Substitutions in a nanobody against BolA-like protein 2

The target was BolA-like protein 2: MELSADYLREKLRQDLEAEHVEVEDTTLNRCATSFRVLVVSAKFEGKPLLQRHRLVNECLAEELPHIHAFEQKTLTPEQWTRQRRE

The starting nanobody, numbered sequentially along its chain: QVQLVESGGGLVQAGGSLRLSCAASGISSSSGVMAWYRQDPGKQRALVARISSGGRTDYDDSVKGRFTISRDNAKNTVHLQMNSLKPEDTAVYYCNAHSEFTGRDYWGQGTQVTVSS

Co-folded model of the target and the binder:
């Protein structure tokens, strides 16, 4: 299975109806495929962090077994508006 | 790993045009803030143009109306169209990607732009 930052970005965008997705490939030394994702979705509104992360993990259920390290941030649209002005 | 590679620099006469390109890998160019910076000898890098994830653009006053930043999501590239070039535009131009996840910036190696009189 070929996993790329762009593949993950598009899948998360579609499946979670995300307003914004950032995916970074954090693989070191070309070993142990790893990614860092930031996902902004209205589907996270009103949910605690663990539930938000579970939604992402369910979306990527087929991909995660092939990923060595996976970091995620899950933001509501309101949180994203405050952060993106950085 | 995140990698940014600039191209399109070179020597051009005043009044001419160049198009810089920045190819991104390991991070989606459409998902974050991308920018072009310039560096003059002995100075810190200065912002030239920026494009946000939502497509909003921002330019240094000295280049407004002459330079245009754009994004090609299909090719994961960002461009800087440089028109009406002046000798004072001579510098090394760097592509920058900002990660909203970490707050870190990633940089390319730079491409030289030289504008002769």
């Amino acid at each position: 299975m070929e996993l790329s930052a762009d593949y993950l970005r598009e899948k998360l965008r579609q499946d979670l109806e995300a307003e914004h997705v950032e995916v970074e490939d954090t693989t070191l030394n070309r070993c142990a495929t790893s990614f860092r994702v930031l996902v902004v979705s209205a589907k996270f509104e009103g949910k605690p962090l663990l539930q938000r992360h579970r939604l992402v993990n369910e979306c990527l259920a087929e991909e995660l077994p092939h990923i060595h390290a996976f970091e995620q941030k899950t933001l509501t649209p309101e949180q994203w508006t405050r952060q993106r002005r950085e | 790993q995140v990698q940014l590679v600039e191209s399109g620099g070179g020597l051009v006469q005043a009044g001419g045009s160049l198009r810089l390109s920045c190819a991104a890998s390991g991070i989606s160019s459409s998902s974050g803030v991308m920018a072009w910076y310039r560096q003059d000898p002995g100075k810190q890098r200065a912002l030239v143009a920026r494009i946000s994830s939502g497509g909003r653009t921002d330019y240094d006053d000295s280049v407004k109306g002459r330079f245009t930043i754009s994004r090609d999501n299909a090719k994961n590239t960002v461009h800087l169209q440089m028109n009406s070039l002046k000798p004072e535009d001579t510098a090394v131009y760097y592509c920058n990607a900002h990660s909203e996840f970490t707050g870190r910036d990633y940089w390319g190696q730079g491409t030289q732009v030289t504008v002769s009189s």

All structures and binding effects described here were predicted by computation, and none is an experimental finding.

The binder bearing S53→Y and F101→N was predicted to engage the target far less tightly than the incumbent, the starting sequence. S53 in CDR2 had only grazed target H20 and W80. F101 in CDR3 had lain against target R36, V37, L38, E71, Q72 and K73, with backbone hydrogen bonds to E22 and K73. The design found no reliable pose, plausibly because a small polar asparagine could not replace that ring.

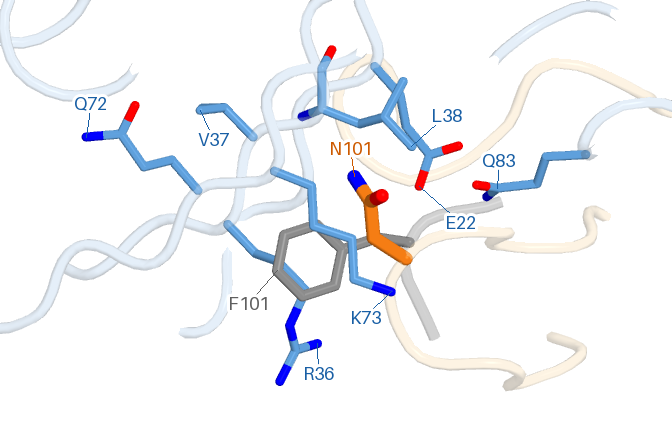
F101→N overlaid on the earlier pose near target E22, R36, L38 and K73, with the old side chain gray, the new one orange and target residues blue. The close-ups each come from a single predicted structure, whose polar contacts are dashed; the text goes by what most predictions agree on, which may be fewer bonds.

Binding was evaluated for S30→R with F101→V, which hurt it in the prediction. S30 in CDR1 had brushed target R9, so arginine risked repulsion there. Valine kept position 101 hydrophobic but lacked the reach of phenylalanine. With no dependable pose, either explanation remained open.

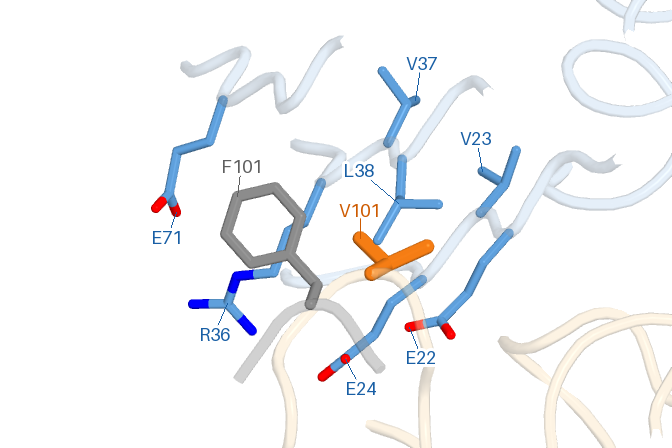
F101→V overlaid on the earlier pose near target R36, V37, L38 and E71.

G32→Q with S53→F appeared to make the binder more potent than the incumbent in the model. G32 in CDR1 had scarcely reached target H20, whereas glutamine rested against target E22. F53 turned the serine's glancing contact into packing against target H20 and W80, rings well suited to an aromatic partner. Binder I27 and S99 picked up target E24, although V2, S31 and E100 each gave up some contact. Filling underused space probably helped, and both substitutions were carried forward.

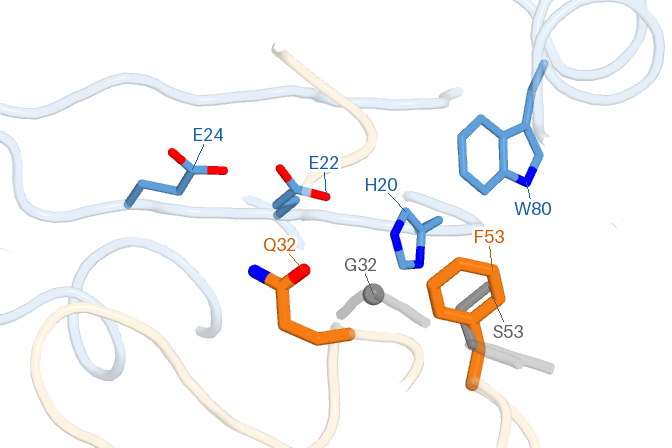
S53→F and G32→Q with target H20, E22, E24 and W80.

Against the new incumbent, S28→R with E100→Q likely lost on binding by a wide margin. S28 in CDR1 had lightly touched target D6, R9 and V23. E100 in CDR3 had leaned on target W80 and bonded to E22 through its backbone. No credible pose emerged. Arginine may have been too large or too positive beside target R9, but its effect could not be separated from the loss of charge at 100.

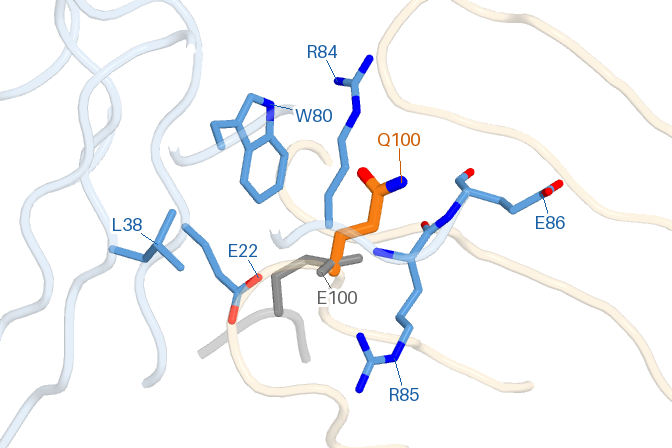
E100→Q overlaid on the earlier pose near target E22, W80, R84 and R85.

When S30→D and F53→W were made together, predicted binding went down sharply. Aspartate might have complemented target R9, which S30 barely reached, but the design had no settled pose. Tryptophan may have been too bulky for the spot that F53 occupied against target H20 and W80.

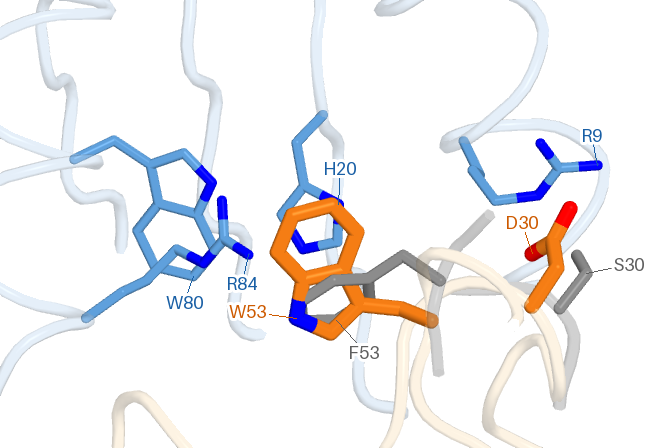
F53→W and S30→D with target R9, H20 and W80.

The binder bearing I27→F and S30→Q was expected to hold the target much less tightly than the incumbent. F27 in CDR1 still met target E24, as isoleucine had, while Q30 skimmed target E22 instead of R9. The pose shifted, bringing binder S28 against target A5, D6 and R9. Binder Q1 lost its backbone pairing with target D25, S31 its bond to H20, and Q32 its contact with E22. The new packing seemed a poor trade for these.

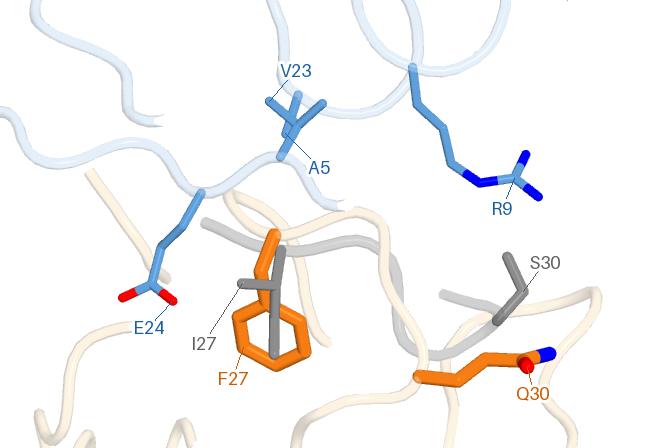
I27→F and S30→Q with target A5, R9, V23 and E24.

G26→H with F101→D was evaluated next, and it severely hurt computed binding, leaving no trustworthy pose. G26 in CDR1 had paired backbone to backbone with target D25, an arrangement that may have relied on glycine's flexibility. Aspartate at 101 removed the ring and put a negative charge by target E22 and E71.

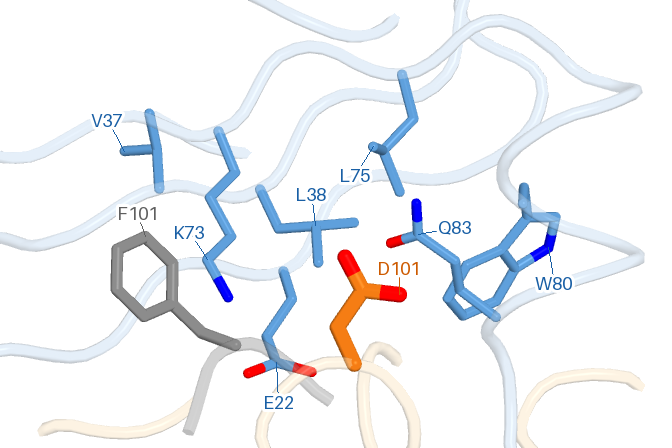
F101→D overlaid on the earlier pose near target E22, V37, L38 and K73.

F101→D with Y106→F rendered the binder far less potent in the model, again without a reliable pose. Y106 in CDR3 had both rested on and hydrogen-bonded to target E24, and phenylalanine lacked the hydroxyl for such a bond. The aspartate shared with the previous design was nevertheless the likelier culprit.

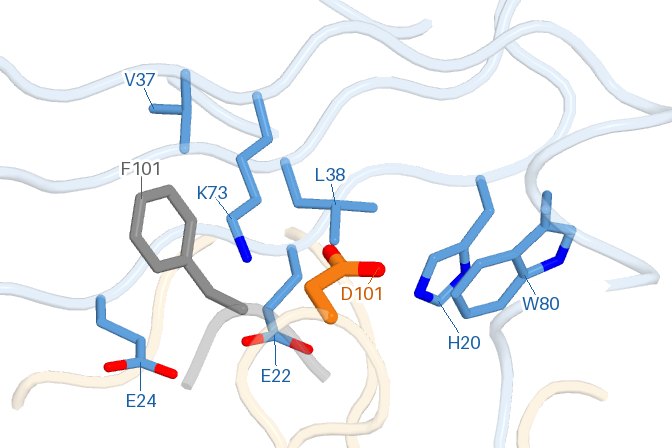
F101→D overlaid on the earlier pose near target E22, V37, L38 and K73.

Against the incumbent, I27→K with Y106→W was predicted to lose heavily. Both original binder residues had lain against target E24. Lysine offered a complementary charge but gave up a branched hydrophobic shape, while tryptophan replaced the hydroxyl-bearing ring with a larger one. No pose was firm enough to show which mattered.

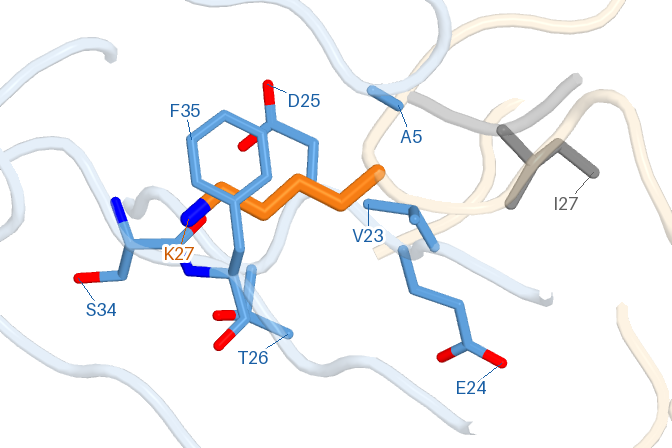
I27→K overlaid on the earlier pose near target V23, E24 and D25.

With T102→S alone, predicted binding went up. T102 in CDR3 had pressed against target R36, which serine only brushed. Binder Q32 gained a hydrogen bond to target E22 as S99 lost one, and F101 slipped off target L38. These contacts did not readily explain the gain, though removing a methyl group may have let the loop settle more comfortably. This design became the incumbent.

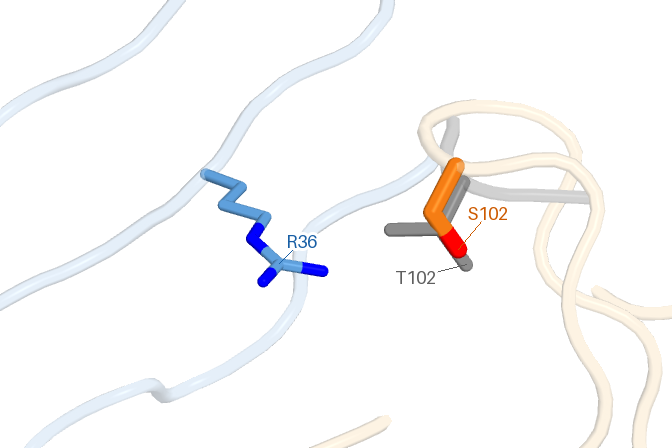
T102→S with target R36.

The binder bearing E100→Q and F101→W was modelled as engaging the target more tightly than the incumbent. W101 kept the backbone bonds to target E22 and K73, regained L38 at the expense of Q72, and added a hydrogen bond to the backbone of V37, something an indole NH can supply and a phenyl ring cannot. Q100 stayed on target W80 and kept its backbone bond to E22. It gave up target Q83 and R84 but nestled against E22 and bonded to the backbone of R85, and a neutral amide plausibly suited that acidic neighbor better.

Elsewhere, binder F53 reached target E86 and Y106 bonded to R36, while Q1 lost a backbone bond to T27. Both substitutions were kept, with neither separately credited. Since Q100 was acceptable here, the earlier loss with it more likely came from S28→R.

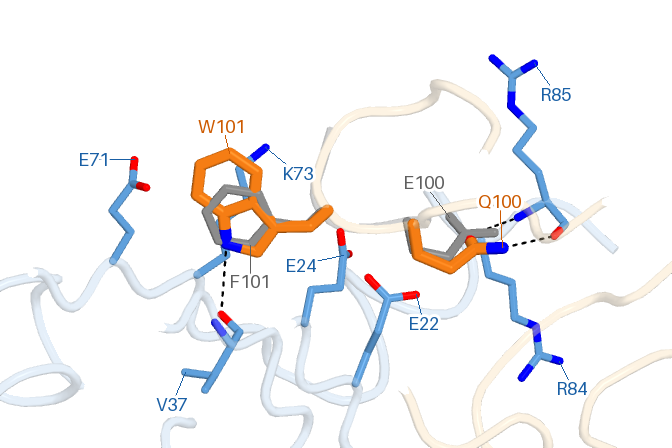
F101→W and E100→Q with target E22, V37, E71, K73 and R85.

Binding was evaluated for I27→L with S31→T, which hurt it badly in the prediction. Leucine kept target E24 and also reached E22. S31 in CDR1, however, had hydrogen-bonded through its backbone to target H20 and also to the backbone of V21, and threonine retained only a faint touch on H20. Binder S28 gained contacts with target R9 and V23, while binder R104 came near the like-charged target R36. The lost bonds and this repulsion probably outweighed the gains.

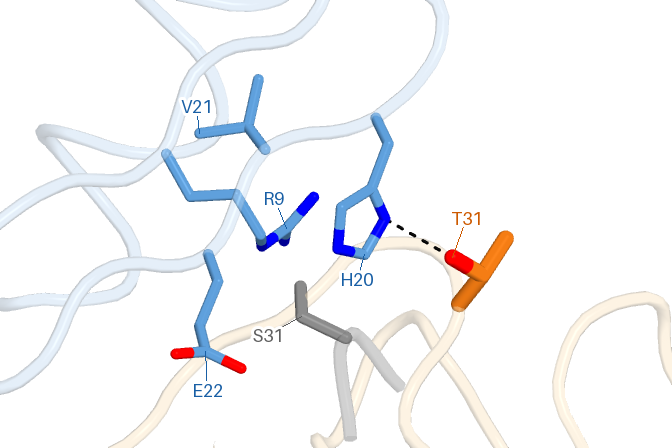
S31→T with target R9, H20, V21 and E22.

S31→Y with R56→Y was expected to leave the binder much less potent than the incumbent. Y31 kept the backbone bond to target H20, spread across H20, W80 and R84, and hydrogen-bonded to R84, but lost the bond to V21. In CDR2, R56 had grazed target E86, whereas Y56 made no lasting contact. Binder S28 gained ground at target A5, R9 and V23, yet Q32 left E22, V33 left E86 and F53 left H20. The large ring at 31 may have won its contacts by displacing its neighbors.

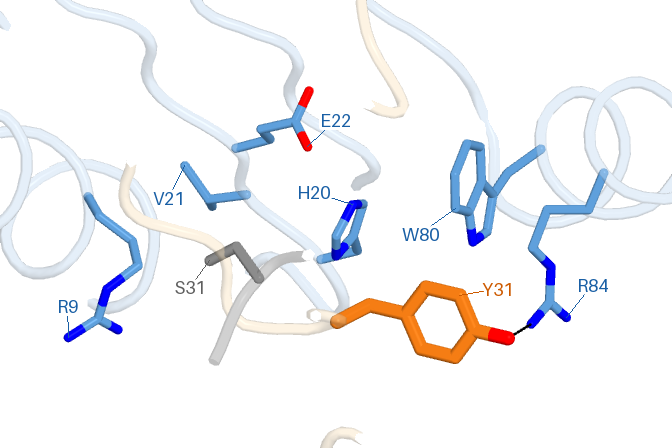
S31→Y with target H20, V21, W80 and R84.

Against the incumbent, Q32→E with Y106→Q likely lost on binding. E32 still lay against target E22 but now held a negative charge close to both E22 and E24. Q106 barely reached target E24 and lacked the tyrosine's hydrogen bonds to E24 and R36. Binder S99 also lost its bond to target E24, and Q100 came off E22 as S31 moved onto it. Repulsion and lost bonds were both reasonable causes.

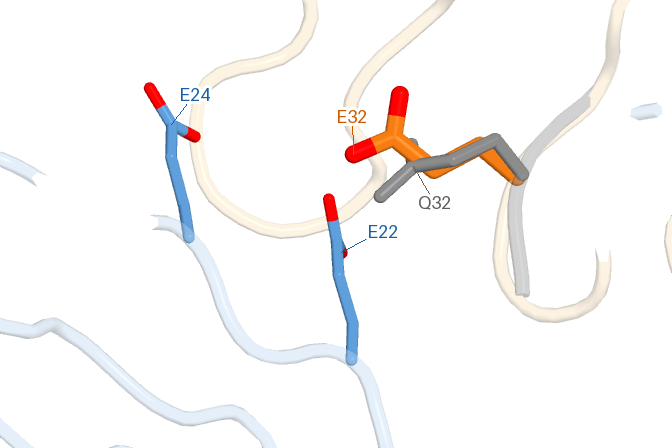
Q32→E with target E22 and E24.

When S28→E and Q100→D were introduced, computed binding fell steeply and no convincing pose remained. In the incumbent, S28 hydrogen-bonded to target D6 and Q100 rested on target E22, so each substitution put an acid beside an acid. Aspartate may also have been too short to reach target W80 and the backbone of R85.

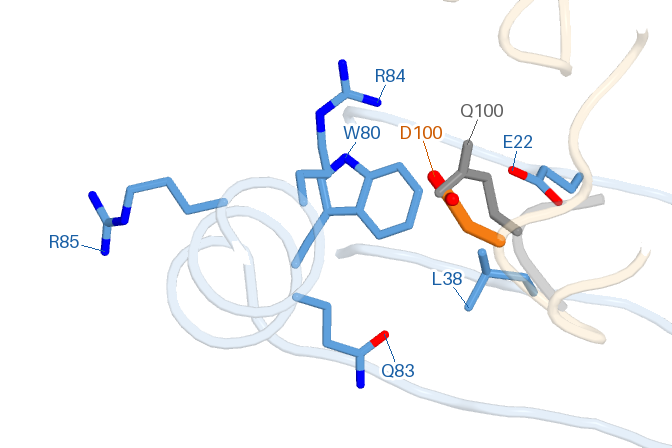
Q100→D with target E22, W80, R84 and R85.

The binder bearing Q100→W and W101→N was predicted to engage the target far more weakly than the incumbent, with no dependable pose. Tryptophan at 100 replaced the amide that had bonded to target R85, and asparagine at 101 removed the ring that had covered target R36, V37, L38, E71 and K73. An aromatic residue one position earlier apparently could not compensate.

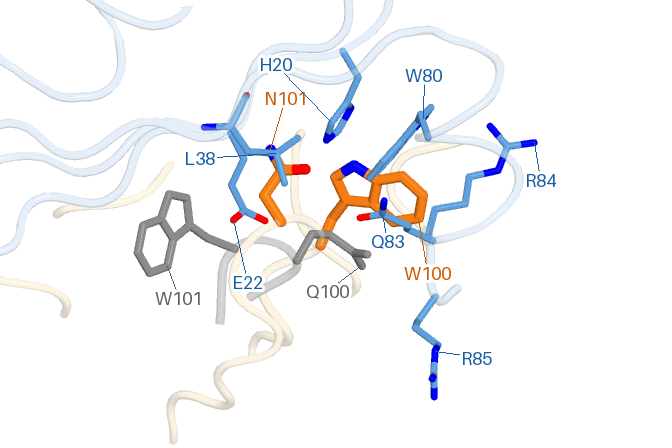
W101→N and Q100→W overlaid on the earlier pose near target E22, L38, W80 and R85.

Evaluation of S28→T with S31→R showed a large predicted loss of binding, and the pose was unresolved. These binder serines had bonded to target D6 and to target H20 and V21, respectively. Threonine retained a hydroxyl, so the bulky arginine was the more suspect, particularly as threonine and tyrosine at 31 had also accompanied large losses.

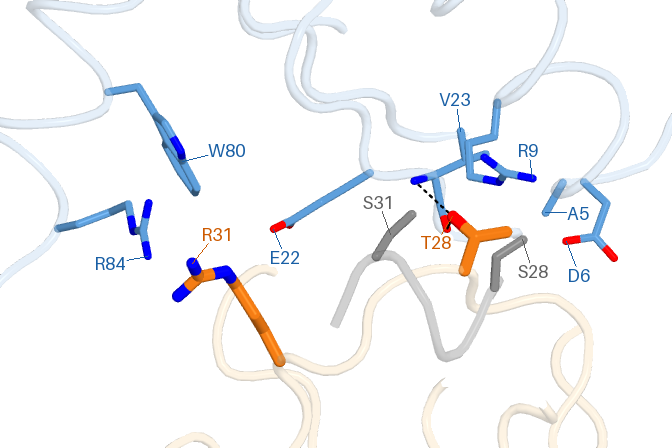
S28→T and S31→R with target D6, R9, W80 and R84.

V33→H alone rendered the binder far less potent than the incumbent in the model. Histidine at this CDR1 position kept valine's contact with target E86 and added a hydrogen bond to the backbone of R85. Binder Q100 moved onto target R85 but off E22, and F53 lost E86. The larger residue may have disturbed its neighbors, although these modest changes did not fully explain so large a loss.

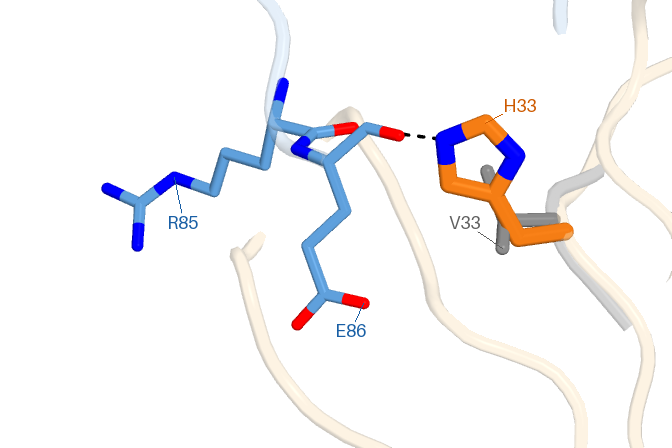
V33→H with target R85 and E86.

The best design overall carried G32→Q, S53→F, E100→Q, F101→W and T102→S. It had a confidently modelled interface and was predicted to bind far better than the starting nanobody.

Its sequence was: QVQLVESGGGLVQAGGSLRLSCAASGISSSSQVMAWYRQDPGKQRALVARISFGGRTDYDDSVKGRFTISRDNAKNTVHLQMNSLKPEDTAVYYCNAHSQWSGRDYWGQGTQVTVSS

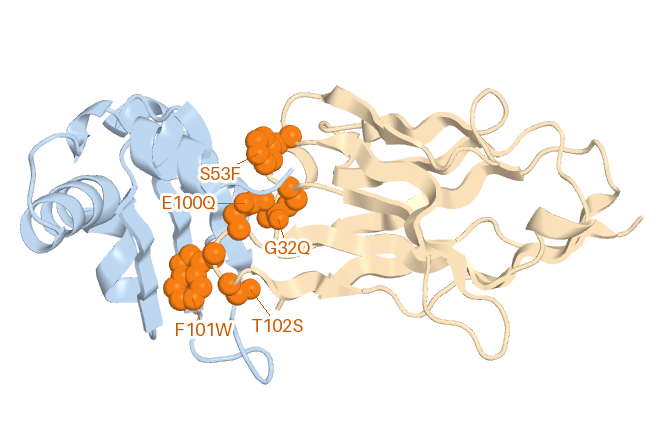
The final complex, with the target pale blue, the binder pale orange and side chains that differ from the start as orange spheres.

The predictions favored a large aromatic residue at binder position 101, covering the target strands around R36, V37, L38, E71 and K73, with tryptophan also able to bond to the V37 backbone. Every design with a smaller, nonaromatic residue there lost. They favored phenylalanine at 53 against target H20 and W80, neutral glutamines at 32 and 100 beside target E22, tyrosine at 106 bridging target E24 and R36, and serine over threonine at 102.

The rest of CDR1 fared best unchanged, with G26 pairing with target D25, I27 against E24, small serines at 28 and 31 bonding to D6, H20 and V21, and valine at 33 against E86. The predictions argued against adding acids near target D6, E22 and E24, and against extra bulk at binder positions 28, 31 and 33, even where it brought new contacts. Only the preferences at 33 and 102 came from single substitutions, and the others were inferred from pairs.